The surface this antibody Fv covers on the molybdopterin synthase sulfur carrier subunit from Oceanospirillaceae is assembled from helices, a stretch of strand and the adjoining loops. Aromatic and aliphatic side chains lie there among polar and charged ones.

Target sequence: MIRVYFFAKIKEQLSLDFFDLDIKTPCTVFDIRKSLISEFNTYEKLFSIDYAICAVNQELSDEKKCVESNDEVAFFPPVTGG

Starting Fv: VH: QVQLQESGPGLVKPSETLSLTCTVSGFSISDYNWHWVRQAPGKGLEWLGVIDLDGDTYYNTPFTSRLTISVDTSKNQFSLKLSSVTAADTAVYYCAREGGGALEHWGQGTLVTVSS VL: EIVLTQSPDFQSVTPKEKVTITCRASQSVSKLLHWYQQKPDQSPKLLIKHISTLESGIPSRFSGSGSGTDFTLTINSLEAEDAATYYCQQAYGTPFTFGQGTKLEIK

Predicted complex (target, then binder):
């Protein structure tokens, strides 16, 4: 199980600070993204690779990044002006 | 605080178009998803449709040919039009703001009666 | 379309007792299941979102549980002010749908 944190517009649109994802570890950011899309089916746009950026342990991460159960995972949109 | 207020005629004749407006204060309408829900007297809640922050609309199946939801960002309002109404469309109509699929803020509701 | 069936349709209950309302979905709705309270002549009020998350200001005697297709709203020690109609709602698929409602009355 991985706790996934949401920030900025993703947090606001989902109205959630975090979600506890039931997924086997180790897994990849890609696996986490796909699982989130499945869990939030009507919000696929918020988790699209073209929109949502992932960080693992406060470091920007690509889709192949390996994630363990004790890692901190966050999703957030690209920063735009105001 | 976020406040939603429905407005429009309370009486509509059969076969005409029911038109309602929801005025939003406290937040920009372009940043959220907005819903219409109705409740016939003594009945349960019926979801009508949503307009998302990208302007895409999704309507409940029975209403796809009769329902239009639109946004006016300059007035911070969104609207409902339901064409070809019958007595079965008599209900309290609510506007609501969505968060994560939940309808977190609701208007007071406005009763619309369809009668000759 | 995803049908939500609540049980019971109606319940007359004594204050301080535990009340359980169930909601069953015709297919999995993941965690996109929410609960509302509606008192006579009022708008619905969100109680619980995403199965178990209490909205701000909602008393802790309310709780939600379940997964996939079977969900429960629990009021652990009923208060007189809890007399209302309760609805579940899913947001997993469009159209969004509500259960038929459960009316609670105080004995």
């Amino acid at each position: 199980m991985i706790r996934v944190y949401f920030f900025a517009k993703i947090k606001e649109q989902l109205s959630l600070d975090f979600f506890d994802l039931d997924i086997k570890t180790p897994c990849t950011v890609f696996d986490i993204r796909k699982s989130l899309i499945s869990e939030f089916n009507t919000y696929e746009k918020l988790f699209s690779i073209d929109y949502a950026i992932c960080a693992v342990n406060q470091e920007l991460s690509d889709e192949k990044k390996c994630v363990e159960s004790n890692d901190e995972v966050a999703f957030f949109p690209p920063v735009t002006g105001g | 605080q976020v406040q939603l207020q429905e407005s429009g005629p309370g009486l509509v004749k059969p076969s005409e178009t029911l038109s309602l407006t929801c005025t939003v204060s406290g937040f920009s309408i372009s940043d959220y998803n907005w819903h219409w829900v109705r409740q016939a007297p003594g009945k349960g809640l019926e979801w009508l449709g949503v307009i998302d922050l990208d302007g895409d609309t999704y309507y409940n199946t029975p209403f796809t040919s009769r329902l239009t939801i639109s946004v006016d960002t300059s007035k911070n309002q969104f609207s409902l039009k339901l064409s070809s109404v019958t007595a079965a469309d008599t209900a309290v109509y609510y506007c609501a703001r969505e968060g994560g699929g939940a309808l977190e803020h609701w208007g007071q509701g406005t009763l619309v009666t369809v009668s000759s | 379309e995803i049908v939500l069936t609540q049980s019971p349709d109606f319940q007359s209950v004594t204050p301080k007792e535990k009340v359980t309302i169930t909601c069953r979905a015709s297919q999995s709705v993941s965690k996109l299941l929410h609960w509302y309270q509606q008192k006579p002549d009022q708008s619905p009020k969100l109680l619980i979102k995403h199965i178990s998350t209490l909205e701000s200001g909602i008393p802790s005697r309310f709780s939600g549980s379940g997964s996939g297709t079977d969900f429960t709203l629990t009021i652990n020690s009923l208060e007189a002010e809890d007399a209302a109609t309760y609805y579940c709602q899913q947001a997993y698929g469009t159209p969004f749908t509500f259960g038929q409602g459960t009316k609670l009355e105080i004995k």

All structures and binding outcomes here come from prediction, and none from measurement. Residues are numbered sequentially along each chain, and those of the binder are marked heavy or light. Each round makes one edit to the baseline, the best design so far.

Round 1 makes light L32Q in CDR-L1, and the variant is predicted to gain affinity. Leucine rests against target Phe40, whereas glutamine hydrogen-bonds to the backbone of target Glu39, so an amide may better suit this accessible main chain. Elsewhere, heavy Tyr32 and Asn33 gain contacts while heavy Gly100 and Gly101 lose backbone bonds. The edit enters the baseline.

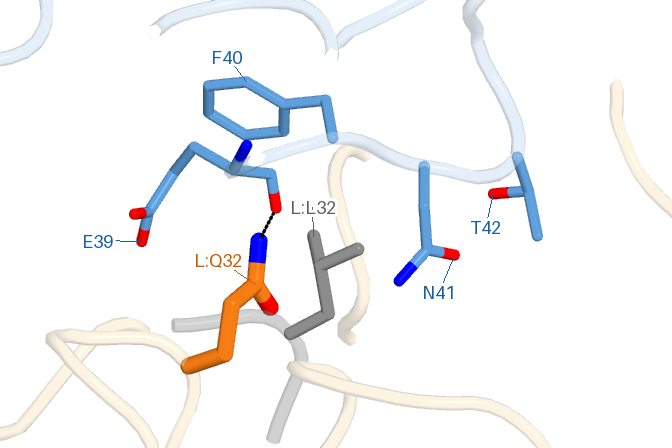
Light L32Q is shown beside target Glu39, Phe40, Asn41 and Thr42, with the old side chain gray, the new one orange and target residues blue. Dashes in these pictures mark polar contacts in a single prediction; the text follows the consensus of the predictions, so the two can differ.

In round 2, heavy D31Y in CDR-H1, predicted affinity sinks below the baseline. Aspartate forms a salt bridge with target Lys9. Tyrosine keeps the backbone hydrogen bond to target Gln13 and leans on that residue, but this apparently cannot replace the charge pair. Aspartate stays.

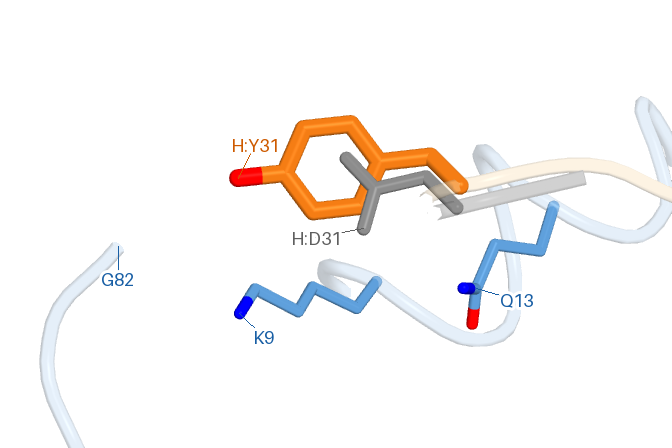
Heavy D31Y is shown with target Lys9, Gln13 and Gly82.

With light H50I in CDR-L2, round 3, modelled binding comes out stronger. Histidine lies against target Leu16, while isoleucine meets target Phe19 on the strand, plausibly a good match of hydrocarbon to aromatic ring. Light Lys49 takes up the contact with target Leu16, and light Lys31 gains a salt bridge to target Asp22. The edit is kept.

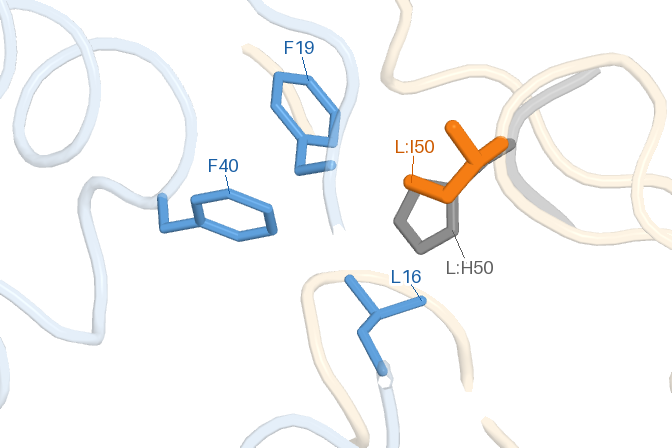
Light H50I is shown with target Leu16, Phe19 and Phe40.

The light I50V form of round 4 is predicted to perform far worse than the baseline. Valine still touches target Phe19 and adds target Leu16, but hydrogen bonds to target Thr42 and Glu39 disappear elsewhere. The shorter side chain may seat the Fv differently, although its own contacts do not explain so large a loss. Isoleucine stays.

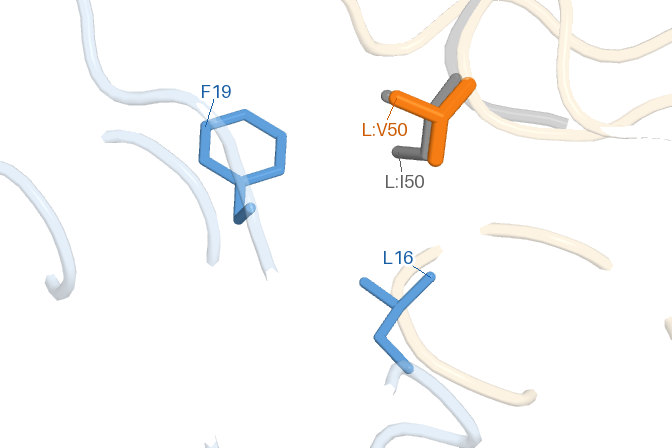
Light I50V is shown with target Leu16 and Phe19.

Round 5 makes light Y92T in CDR-L3, and the variant is expected to lose affinity. Tyrosine has a backbone hydrogen bond to target Asn41, whereas threonine holds no lasting contact. Other light-chain contacts with target Glu39 and Thr42 also lapse, suggesting that the ring supports its neighbours in this baseline. The edit is dropped.

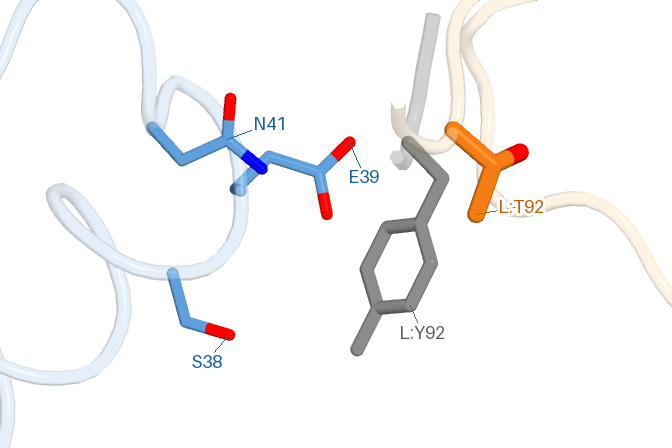
Light Y92T is shown with target Ser38, Glu39 and Asn41.

In round 6, heavy N33V in CDR-H1, computed affinity rises above the baseline. Asparagine hydrogen-bonds to target Thr42, while valine nestles against target Thr42 and Tyr43. Heavy Val50, Asp52 and Leu53 gain packing too, though some light-chain contacts go. Burying an amide costs its bonds to water, so a compact nonpolar group may be the better bargain against this loop. The edit is carried forward.

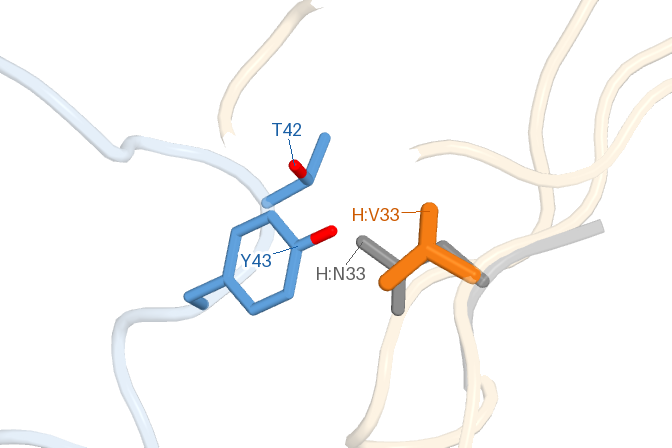
Heavy N33V is shown with target Thr42 and Tyr43.

With heavy V33W, round 7, predicted binding comes out far weaker. Tryptophan touches target Thr42 and Tyr43 just as valine does, but heavy Tyr32, Val50 and Asp52 lose packing. The bulky indole probably props the surfaces apart, and new contacts, including a salt bridge from heavy Asp54 to target Lys45, do not compensate. Valine stays.

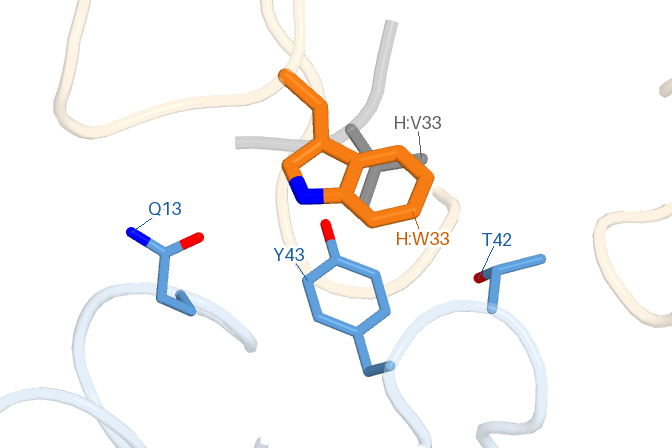
Heavy V33W is shown with target Gln13, Thr42 and Tyr43.

Round 8 makes heavy E98G in CDR-H3, a form that performs worse than the baseline in the model. Glutamate hydrogen-bonds to target Thr42 and lies along target Tyr43. Glycine retains only the backbone bond to that tyrosine, so the missing side-chain contacts are the likely cost. The edit is set aside.

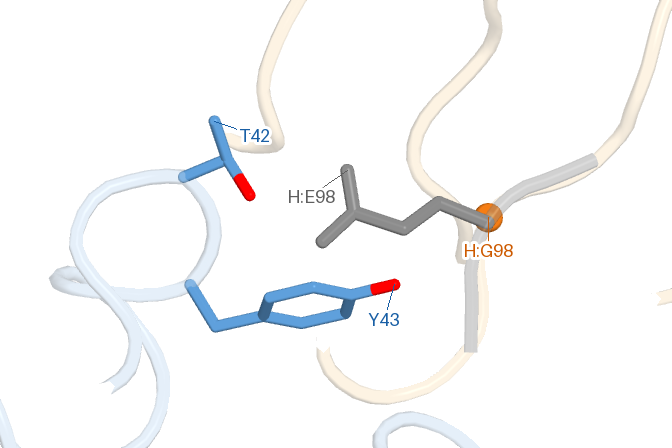
Heavy E98G is shown with target Thr42 and Tyr43.

The heavy L103F variant of round 9 is predicted to keep the baseline's affinity. Neither side chain at this CDR-H3 position stays in touch with the target, which may be why the larger ring is tolerated. Leucine is retained.

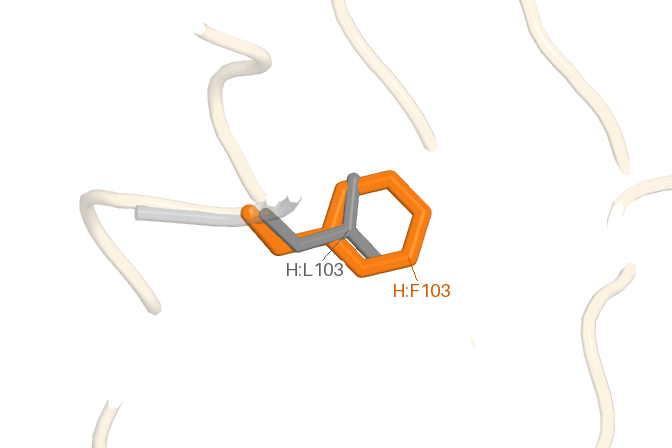
Heavy L103F is shown, with no target residue near enough to draw.

In round 10, heavy Y32K in CDR-H1, modelled affinity falls far below the baseline. Tyrosine lies against target Gln13, while lysine instead hydrogen-bonds to the backbone of target Glu12 and Gln13. A flexible, strongly hydrated side chain seems a poor substitute for a broad ring on this helix. Tyrosine stays.

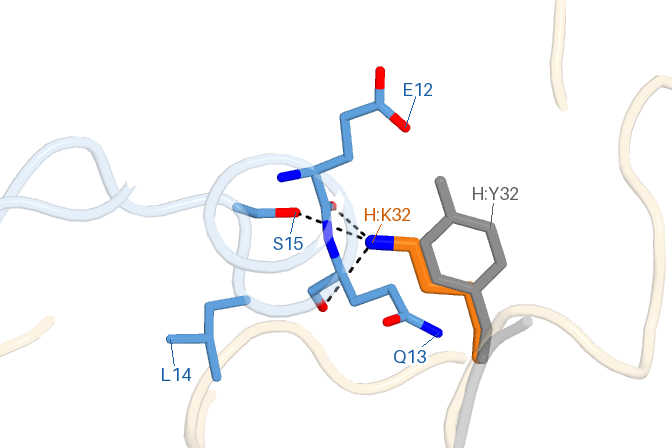
Heavy Y32K is shown with target Glu12, Gln13, Leu14 and Ser15.

With light P95S in CDR-L3, round 11, computed binding comes out about equal to the baseline. Neither proline nor serine engages the target steadily. The backbone bond from light Tyr92 to target Asn41 is lost without evident penalty, suggesting that it contributes little here. Proline is retained.

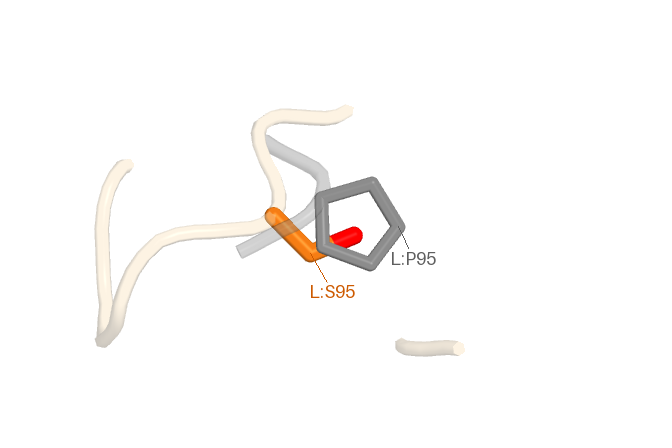
Light P95S is shown, with no target residue near enough to draw.

The heavy E98T form of round 12 is predicted to perform far worse than the baseline. Threonine preserves the contacts with target Tyr43 but, like glycine, lacks the hydrogen bond to target Thr42, which points to a need for glutamate's reach. Heavy Gly100 also loses its backbone bond to target Tyr43, perhaps because the branched side chain disturbs the loop. Glutamate stays.

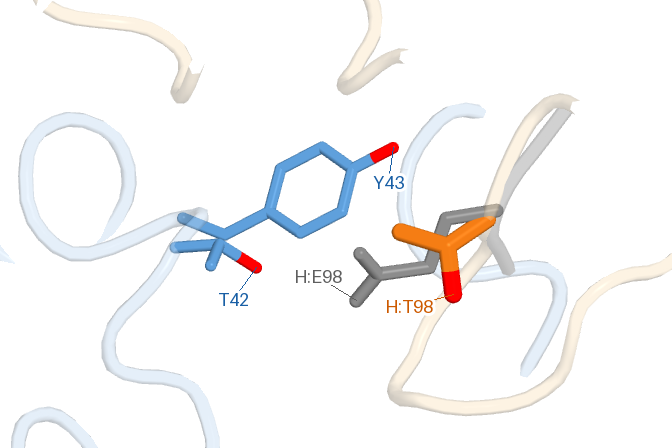
Heavy E98T is shown with target Thr42 and Tyr43.

Round 13 makes heavy D54L in CDR-H2, and the variant is expected to match the baseline's affinity. Aspartate and leucine both rest against target Lys45. In this baseline the aspartate forms no steady salt bridge, so removing its charge presumably costs little. The baseline is unchanged.

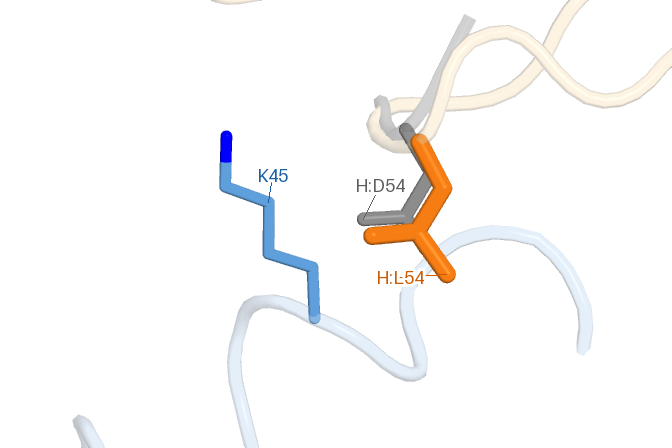
Heavy D54L is shown with target Lys45.

In round 14, heavy D54Y, predicted affinity stays level. Tyrosine keeps the contact with target Lys45 and adds a hydrogen bond to its backbone, while heavy Asp56 gains a salt bridge to the same lysine. Heavy-chain packing against target Thr42 and Tyr43 diminishes, however, and the changes may cancel. Aspartate is retained.

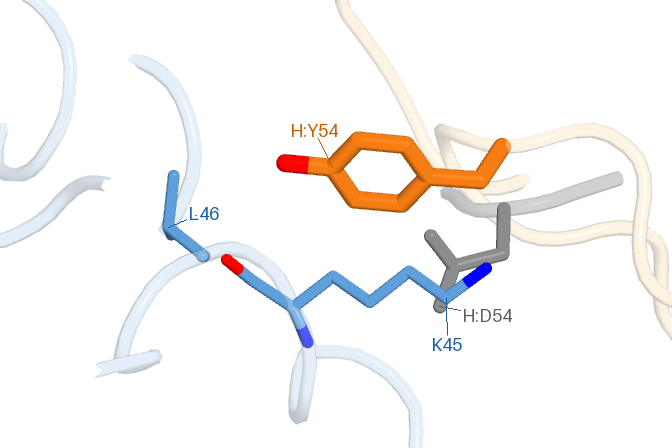
Heavy D54Y is shown with target Lys45 and Leu46.

With light Q32K, round 15, modelled binding comes out weaker. Lysine keeps glutamine's bond to the backbone of target Glu39 and adds contact with target Phe19 and Phe40, but light Ser30 and Tyr92 lose hydrogen bonds. Partly burying a charge in this nonpolar patch may cost more than burying a neutral amide. Glutamine stays.

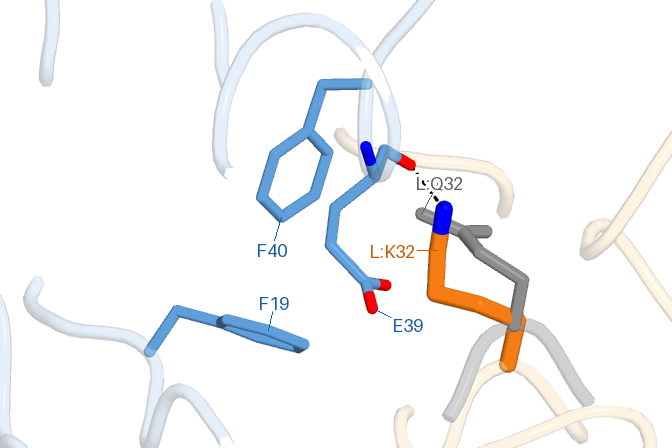
Light Q32K is shown with target Phe19, Glu39 and Phe40.

Round 16 makes heavy G100Y in CDR-H3, a form computed to perform far worse than the baseline. Glycine bonds through its backbone to target Leu14 and Tyr43. Tyrosine exchanges these bonds for contact with target Leu16, Phe19 and Phe40 and a hydrogen bond to target Glu39. The ring probably prevents the close main-chain approach that glycine allows. The edit is dropped.

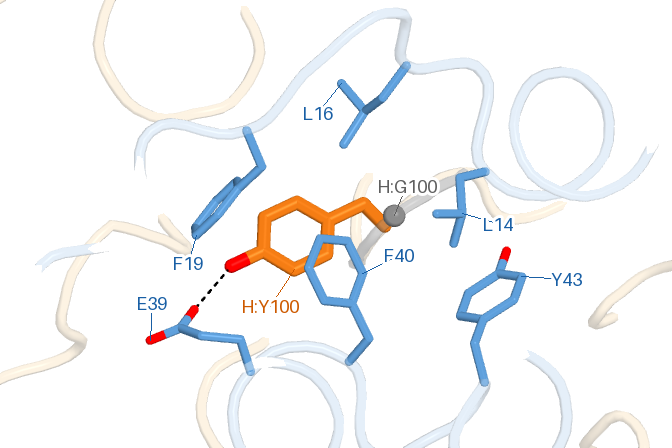
Heavy G100Y is shown with target Leu14, Leu16, Phe19, Glu39, Phe40 and Tyr43.

Round 17 repeats light Y92T on the current baseline, and the variant is predicted to keep its affinity. The backbone bond to target Asn41 goes, and threonine only grazes target Ser38 and Asn41. The neighbouring contacts lost in round 5 have been absent since heavy N33V, which may explain why the same edit is now neutral. Tyrosine is retained.

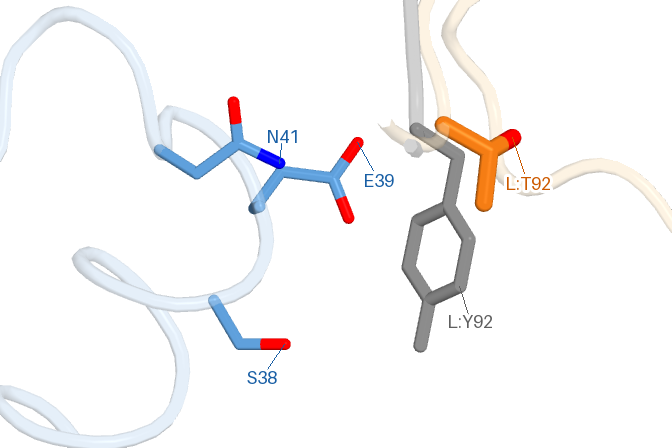
Light Y92T is shown with target Ser38, Glu39 and Asn41.

The best design of the series carries light L32Q, light H50I and heavy N33V. Its predicted binding ranks far above that of the start, and its interface is modelled with confidence.

Final Fv: VH: QVQLQESGPGLVKPSETLSLTCTVSGFSISDYVWHWVRQAPGKGLEWLGVIDLDGDTYYNTPFTSRLTISVDTSKNQFSLKLSSVTAADTAVYYCAREGGGALEHWGQGTLVTVSS VL: EIVLTQSPDFQSVTPKEKVTITCRASQSVSKQLHWYQQKPDQSPKLLIKIISTLESGIPSRFSGSGSGTDFTLTINSLEAEDAATYYCQQAYGTPFTFGQGTKLEIK

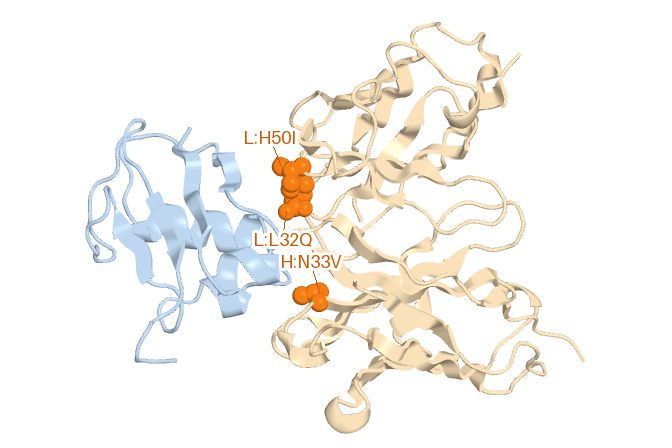
The whole final complex is shown with the target pale blue, the binder pale orange and the side chains that differ from the start as orange spheres.

Against this target, the predictions favor closely fitted nonpolar side chains at two places: valine at heavy 33 against target Thr42 and Tyr43, and isoleucine at light 50 against target Phe19. Around them they favor glutamate at heavy 98 to reach target Thr42, glycine at heavy 100 for backbone bonding, and neutral glutamine at light 32 for the backbone of target Glu39. The helix bearing target Lys9 and Gln13 is best served by aspartate at heavy 31 and tyrosine at heavy 32.

Heavy 54, heavy 103 and light 95 tolerate the replacements tried, while the value of light Tyr92 depends on its surroundings. The predictions disfavor large rings at heavy 31, 33 and 100, lysine at position 32 of either chain, and shorter side chains at light 50 or heavy 98. An added contact is worth pursuing only when it outweighs the packing and hydrogen bonds it displaces.